Researcher: How does a nanobody grip a patch where greasy side chains lie among arginines, threonines and loop backbone? Burying the nonpolar groups must not strand the polar ones. The target is a Streptomyces NUDIX hydrolase.

Target: MSHADTSPLAPPPIRIGGLGLIQDPVGRILMVRPTYTNPKGLFQLPGGGAGEGEPDWEAAVREVREETGLLVTPRRLLVKDWMPPRLHRAAGLNFVYDCGTAPAGTPITLPPGEPPELDKYRWIAPADLDLHCAGYQALRVRAALHARETGTLAELKRGLPIYTAA

Starting nanobody: EVQLVESGGGLVQPGGSLRLSCAASGSTLSGNSTAWYRQAPGKGRELVAGIFFGGSKYYADSVKGRFTISRDNAKNTLYLQMNSLRPEDTAVYYCAFSGADPSGRNLKFYWGQGTLVTVSS

Here is the predicted structure of the unmutated complex.
């Protein structure tokens, strides 16, 4: 990589995502189903890409509001997940924030649209994550739950811890 | 126990004004996301206005320029000033709060009981 590739005037591209972990009182996780992912029919945490000049925690709050109708308070960071680049997609950093517990019956409002960008939401038990999520997404959510329980931060590469356990 | 108690709803003619209040006890509103939602008959509950945990404000497009959200931290109270009211603003208005429970260990969403606003000629 040349010196110009790391210049502060033209830094390498990277995508930044902000995501929210919201649970119900029995520990299920609020997840949303995009209509344009491949493969279709899989759920992910609410959230999305940060805009120009937008910090990841602000993107998490904005995207959770847009995707679920909830105005959350991000308590602290649970996960940093580095996503490797692909042929047509820059590398990314996804940040998962603890956004707390919502009471039973909390109304969820998906964004409007025809066709909709999200067609369903679901409260998913941790044991069922592999039934509803891509593998790396299920790993990311499990790491977030562990980090919340233990007061730690998970650092991941596409859902897998980057540090060797002792 | 965290409690949110709304007041200030009532019957008002189109073009009129109301000020809603939400008194919080058992937790502190300052530094947390606080919001007003509303639910019209036969519809889902929608976010109307909010104050983000960092202090910036959000308004739904349908109420921008007519509604003002504010918070009095000394009184631990959230307000919604509603001006130029329209029949479509008729709804039960709910105060909502995302913050710590009394132990300080758990982050939760809390809802008030709701206060009815009717805008009718």
């Amino acid at each position: 990589m040349s010196h110009a590739d790391t210049s502060p005037l033209a830094p390498p591209p990277i995508r930044i995502g902000g995501l929210g972990l919201i649970q119900d009182p029995v520990g299920r996780i609020l997840m949303v189903r995009p209509t344009y992912t491949n493969p279709k029919g899989l759920f992910q945490l609410p959230g999305g890409g940060a805009g120009e000049g937008e910090p990841d925690w602000e993107a998490a709050v904005r995207e959770v509001r847009e995707e679920t109708g909830l105005l959350v308070t991000p308590r602290r960071l649970l996960v940093k997940d580095w996503m490797p680049p692909r042929l047509h997609r820059a590398a990314g950093l996804n940040f998962v924030y603890d956004c707390g517990t919502a009471p039973a019956g909390t109304p969820i409002t998906l964004p409007p649209g025809e066709p909709p960008e999200l067609d369903k939401y679901r409260w998913i038990a941790p044991a069922d994550l592999d039934l509803h999520c891509a593998g790396y997404q299920a790993l990311r959510v499990r790491a977030a739950l562990h980090a919340r329980e233990t007061g730690t931060l998970a650092e991941l590469k596409r859902g897998l811890p980057i540090y060797t356990a002792a | 126990e965290v409690q949110l108690v709304e007041s200030g709803g009532g019957l008002v003619q189109p073009g009129g004004s109301l000020r809603l209040s939400c008194a919080a006890s058992g937790s502190t509103l300052s530094g947390n996301s606080t919001a007003w939602y509303r639910q019209a008959p036969g519809k889902g509950r929608e976010l109307v206005a909010g104050i983000f945990f960092g202090g910036s404000k959000y308004y739904a497009d349908s109420v921008k320029g007519r509604f003002t959200i504010s918070r009095d931290n000394a009184k631990n109270t959230l307000y919604l000033q509603m001006n130029s009211l329209r029949p479509e603003d008729t709804a039960v208005y709910y105060c909502a709060f995302s913050g710590a429970d009394p132990s300080g260990r758990n982050l939760k969403f809390y809802w008030g009981q709701g206060t009815l606003v009717t805008v009718s000629s």

Modeller: Numbering runs sequentially along each chain, not by an antibody scheme. All structures and effects here come from prediction, and real binding may differ.

At the start, the binder's CDR1 meets target L71 to T73, and CDR2 covers target W57, V61, R65 and L71. CDR3 runs along target T73, R75 and C99 to A102. Each round is compared with the parent, the best design so far.

Researcher: How does S33T/G50F alter the interaction with the target?

Modeller: The predicted interaction is greatly diminished, with no reliable pose. In the parent, binder S33 packs against target L71 and T73 and hydrogen-bonds to T73 and the V72 backbone, while binder G50 grazes L71. Extra bulk at either position may crowd this loop.

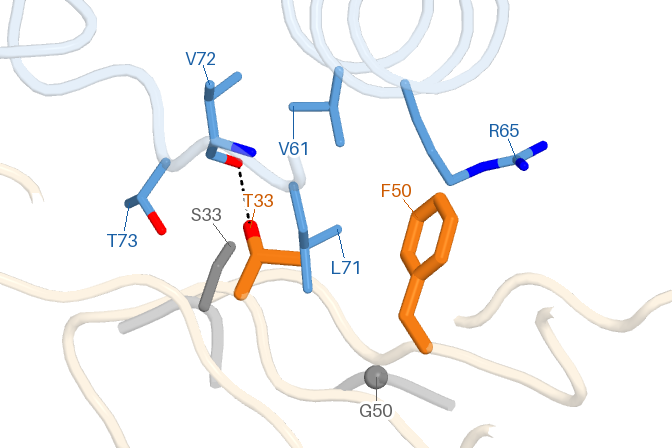
S33T/G50F near target L71, V72 and T73, with old side chains gray, new ones orange and target residues blue. Each close-up shows one of several predicted models, with close polar atoms joined by dashes; only those that persist from model to model count as bonds in the text.

Researcher: Should F52L/Y58F bind worse than the parent?

Modeller: No, it is predicted to bind far better and becomes the parent. Binder L52 keeps the phenylalanine's contacts with target V61 and L71, and F58 still rests on target R65. Binder S33 stops packing on target T73. Leucine may fit the aliphatic patch better, or the tyrosine hydroxyl may have been costly to bury, but the contacts settle neither idea.

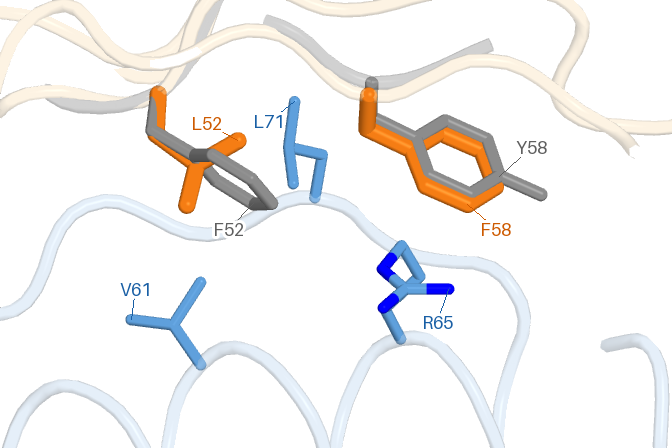
F52L/Y58F beside target V61, R65 and L71.

Researcher: Briefly, how does A35P/F109H change binding?

Modeller: It sharply erodes predicted binding, and no dependable pose emerges. Binder F109 packs against target L70 and A102 and pairs backbones with T101, while binder A35 brushes L71. Histidine may be too polar for that contact, and proline may disrupt its own strand.

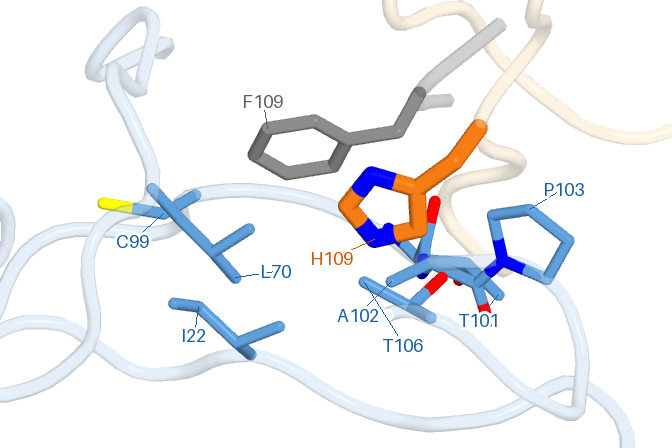
F109H, laid onto the parent's pose, near target L70, T101 and A102.

Researcher: Where does R105F/F109R stand relative to the parent?

Modeller: Far behind in predicted binding, without a credible pose. Binder R105 bonds to target R75 through its backbone, which phenylalanine could also do. That makes the charge at binder 109, beside nonpolar target L70 and A102, the likelier cause.

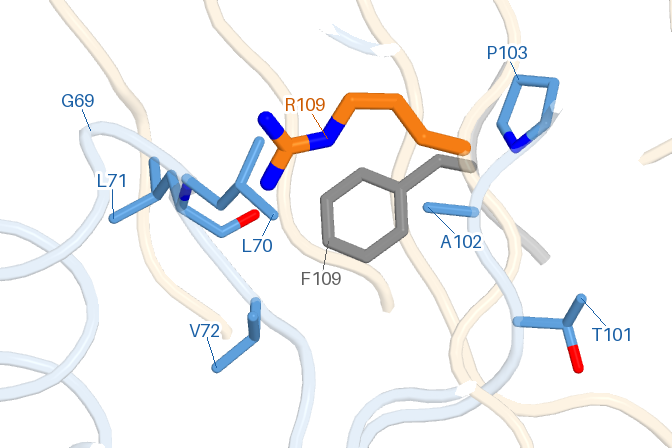
F109R, laid onto the parent's pose, near target L70, V72 and A102.

Researcher: What does N32L/I51L do to the interaction?

Modeller: It is greatly diminished in the model. Before and after, binder 32 only skims target T73, and binder 51 skims L71. Binder S33 regains packing on T73, while S98 loses it on target V72. These small shifts do not explain so large a drop.

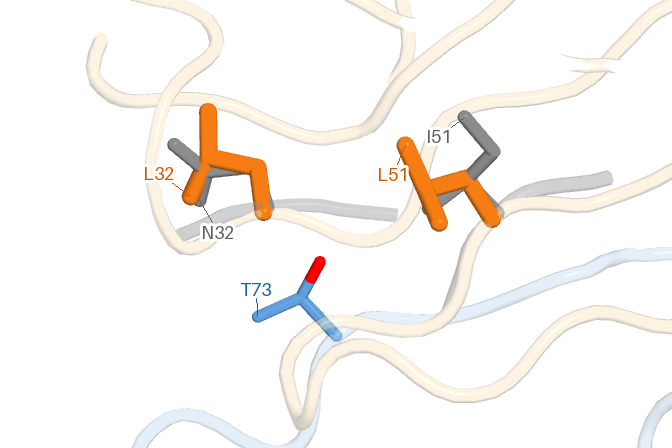
N32L/I51L with target T73.

Researcher: Is S33F/L52I expected to bind worse than the parent?

Modeller: Yes, far worse, and the pose becomes uncertain. Phenylalanine removes the hydroxyl that binder S33 offers the target V72 backbone and adds a large ring. Isoleucine branches closer to the backbone than binder L52, so it may also sit differently against target V61 and L71.

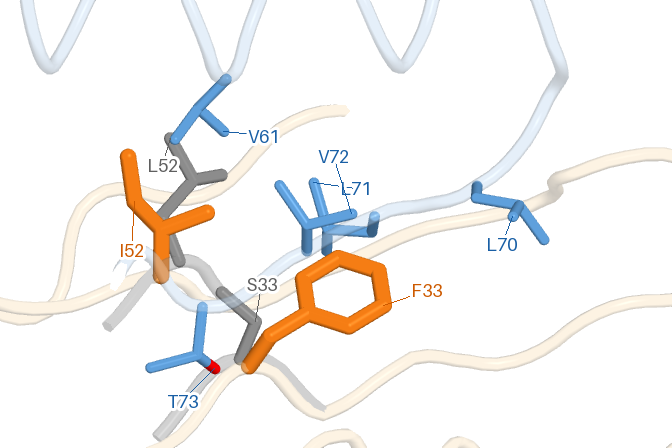
S33F/L52I, laid onto the parent's pose, near target V61, L71 and V72.

Researcher: How does S33N/F58L affect binding?

Modeller: It erodes modelled binding severely. Binder N33 keeps the serine's hydrogen bonds and adds packing on target T73, and L58 still touches target R65. However, binder L52 loses target V61 and L71, and F53 loses target W57. Either substitution may displace CDR2 from its hydrophobic patch.

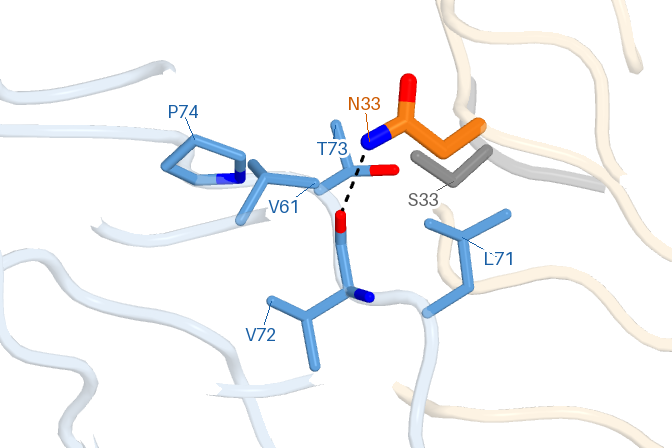
S33N among target V61, L71, V72 and T73.

Researcher: Where does S33H/T34L place?

Modeller: Far behind the parent in the prediction, with no settled pose. Binder T34 has only a glancing contact with target L71, whereas S33 sits directly against L71 and V72. An imidazole may not fit there, though leucine at 34 could also disturb CDR1.

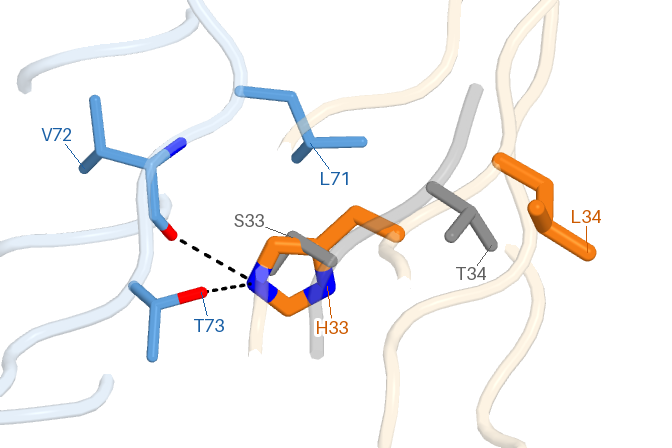
S33H/T34L beside target L71, V72 and T73.

Researcher: How does L107F alter the interaction?

Modeller: The predicted interaction is enhanced, and this becomes the parent. Like the leucine, binder F107 packs against target T73, R75, C99 and G100 and pairs backbones with T101. The broader ring probably covers that surface more fully, outweighing the loss of binder R105's backbone bond to R75.

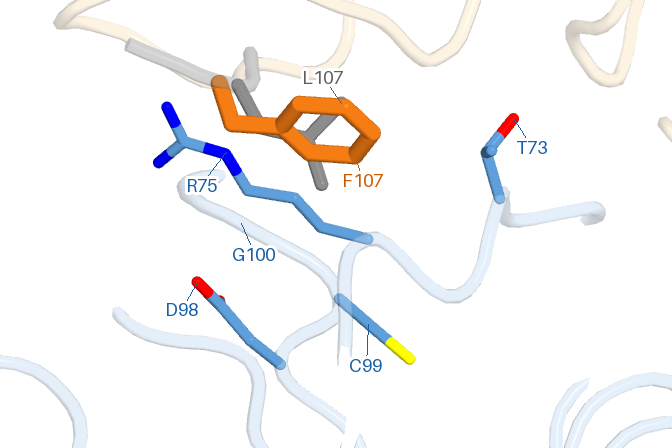
L107F against target T73, R75, C99 and G100.

Researcher: Should K57T bind worse than the parent?

Modeller: No, it is predicted to bind about the same, so the parent stays. Neither lysine nor threonine at this binder CDR2 position makes lasting contact with the target, which probably explains why the charge matters little.

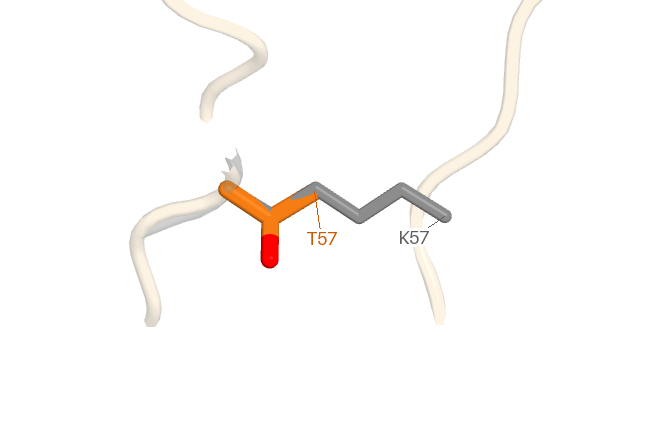
K57T, with no target residue close enough to draw.

Researcher: What does K108P do to binding?

Modeller: It erodes computed binding heavily. Both side chains merely graze target T101. Binder S33 gains a hydrogen bond to target T73, and N106 one to target R148, but S33 loses packing on V72 and S98 on T73. Proline may strain the backbone between binder F107 and F109, which both pair with T101.

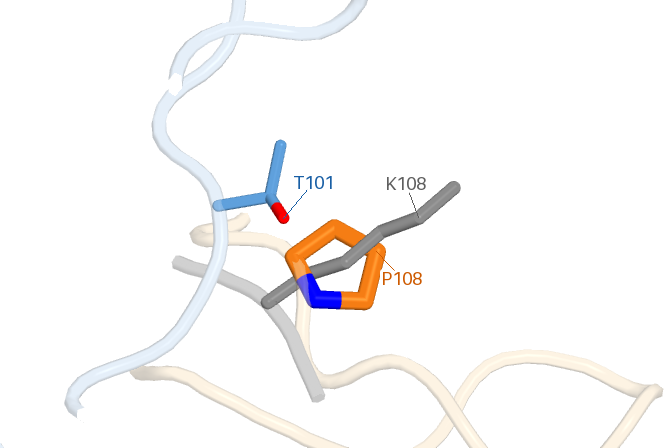
K108P beside target T101.

Researcher: Where does S33P/F107L stand?

Modeller: Far behind the parent, by prediction. Binder P33 packs against target L71, V72 and T73 but, lacking a hydroxyl and an amide hydrogen, loses the serine's hydrogen bonds. Binder L52 and F53 also lose target V61. L107 keeps the ring's contacts, but reverses an earlier gain, so both substitutions probably contribute.

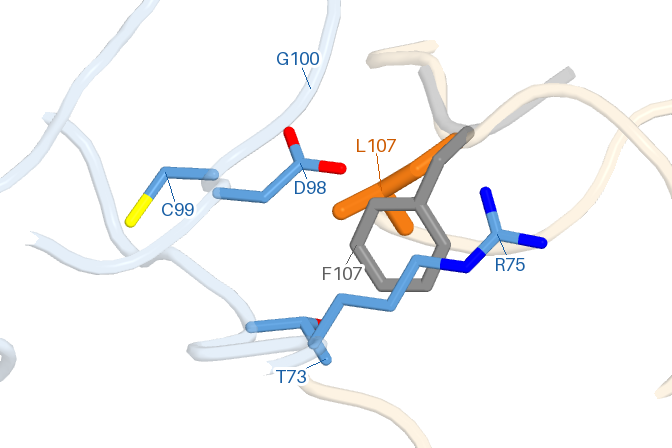
F107L against target T73, R75, C99 and G100.

Researcher: What happens to the interaction with R105M/F109N?

Modeller: It is greatly diminished in the model, which finds no convincing pose. Binder R105 now scarcely reaches target R75, so it has little to lose. Asparagine at binder 109 removes the ring from target L70 and A102. As with histidine and arginine, polarity there seems unwelcome, though none appears alone.

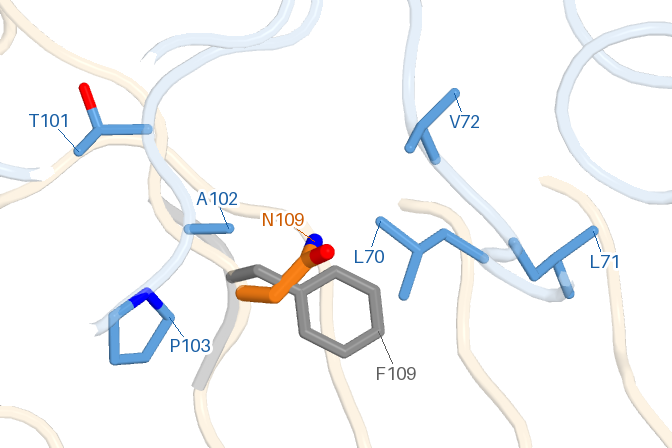
F109N, laid onto the parent's pose, near target L70, T101 and A102.

Researcher: Is N32Y/F107S likely to bind worse than the parent?

Modeller: Yes, it is predicted to be worse. Binder Y32 packs on target T73, which asparagine only brushed, while S98 stops packing there. Binder S107 keeps the backbone pairing with target T101 but loses all the ring's packing, from T73 and R75 to C99 and G100. That uncovered surface probably accounts for the loss.

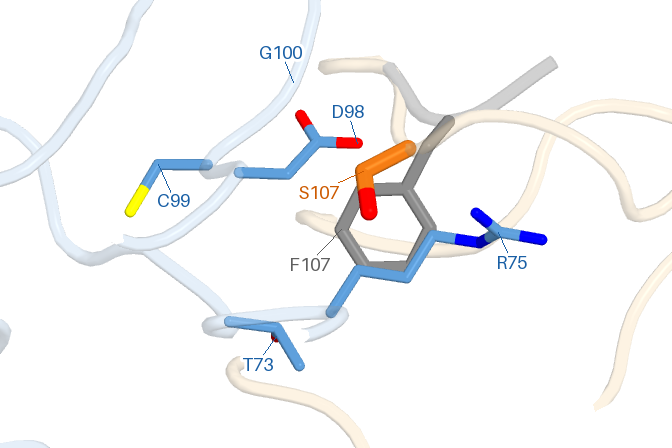
F107S near target T73, R75, C99 and G100.

Researcher: How does A100P/K108Y change binding?

Modeller: It boosts predicted binding, and both substitutions enter the parent. Binder Y108 packs against target T101, which lysine hardly reached. Binder R105 recovers its backbone bond to target R75, while F107 loses target C99. Binder 100 has no stable target contact as either residue, but proline may stiffen CDR3. The credit cannot be divided.

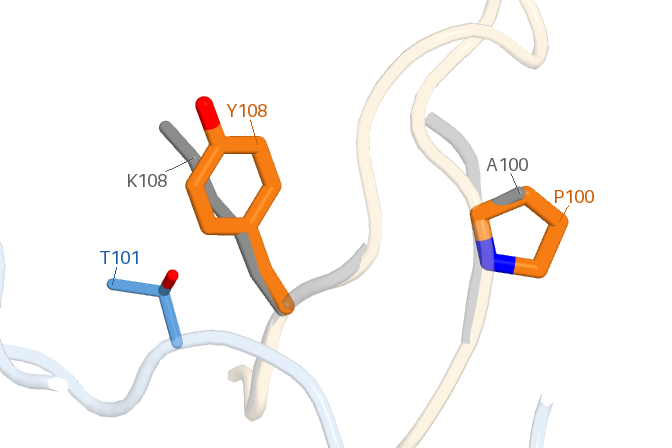
A100P/K108Y with target T101.

Researcher: Where does N32D/F107Y fall relative to the parent?

Modeller: Far behind in modelled binding. Binder D32 gains packing on target T73. Binder Y107 keeps T73, R75 and the T101 pairing but loses target G100, and binder G104 loses its backbone bond to R75. The added hydroxyl may shift the ring, or the new charge may be poorly accommodated.

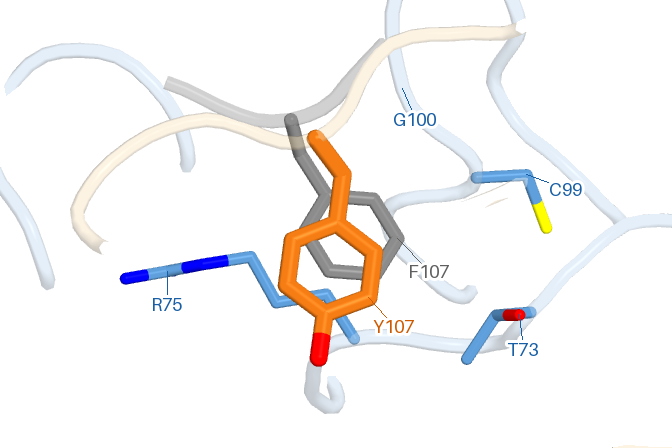
F107Y against target T73, R75, C99 and G100.

Researcher: How does F58I/S98A alter the interaction?

Modeller: The predicted interaction is diminished. Binder I58 keeps target R65 and adds L71. Binder A98 keeps target V72 and its own backbone bond to T73, but loses the serine's packing on T73 and side-chain bond to that residue's backbone. Binder S33 and A35 also lose packing, on V72 and L71 respectively. The missing hydroxyl is a plausible cause, though not isolated.

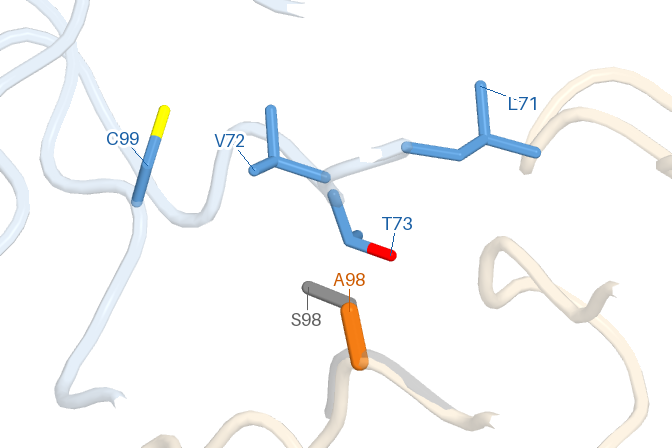
S98A near target L71, V72 and T73.

Researcher: Should G50L/Y108E bind worse than the parent?

Modeller: Yes, far worse by prediction, with no trustworthy pose. Leucine adds bulk where binder G50 lies near target L71, as phenylalanine did earlier. Glutamate swaps the binder ring resting on target T101 for a charge. Either could be responsible.

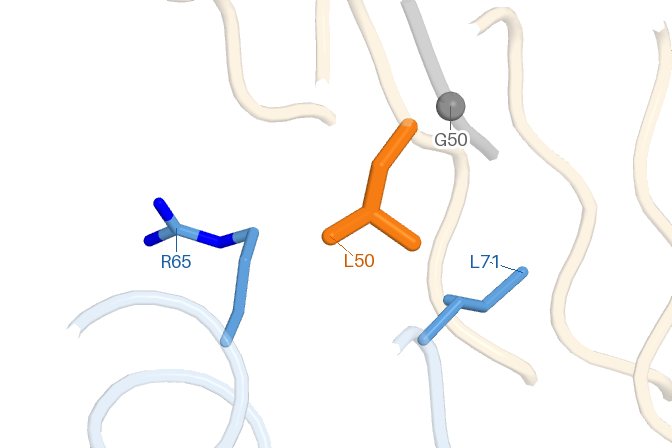
G50L near target R65 and L71.

Researcher: Which design is best overall, and what does this target want?

Modeller: The best carries F52L/Y58F/A100P/L107F/K108Y. It has a confidently modelled interface and is predicted to bind far better than the start.

Final nanobody: EVQLVESGGGLVQPGGSLRLSCAASGSTLSGNSTAWYRQAPGKGRELVAGILFGGSKFYADSVKGRFTISRDNAKNTLYLQMNSLRPEDTAVYYCAFSGPDPSGRNFYFYWGQGTLVTVSS

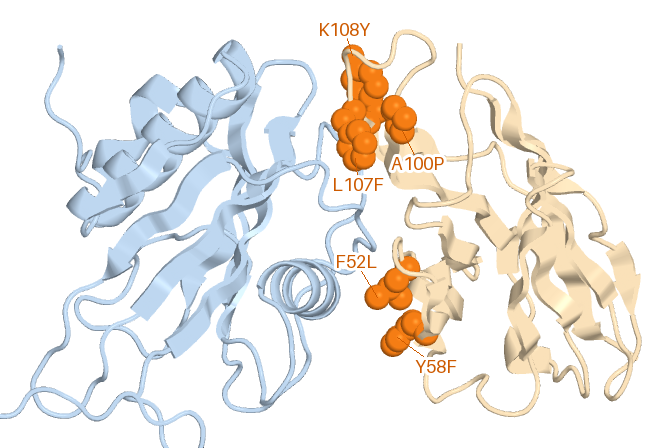
The final complex, with the target pale blue, the binder pale orange and side chains that differ from the start as orange spheres.

The predictions favor small hydrogen-bonding residues against the target's L71 to T73 loop, namely serine at binder 33 and 98, with glycine nearby at 50. In CDR2 they favor nonpolar cover: L52 on target V61 and L71, F53 on target W57, V61 and P74, and F58 on target R65.

In CDR3 they favor aromatic rings on a backbone that pairs with target T101. Binder F107 covers target T73, R75 and G100, Y108 rests on T101, and F109 meets L70 and A102. Proline at binder 100 accompanies a gain. The framework contributes too, though never varied: binder Y37 bonds to the target G69 and L71 backbone, L47 meets target R65, and R45 and W111 meet target P107.

The predictions disfavor proline at binder 108, and probably also bulk at 33 or 50, polar residues at 109, and serine or tyrosine at 107. Those latter warnings come from paired substitutions, so they are less certain.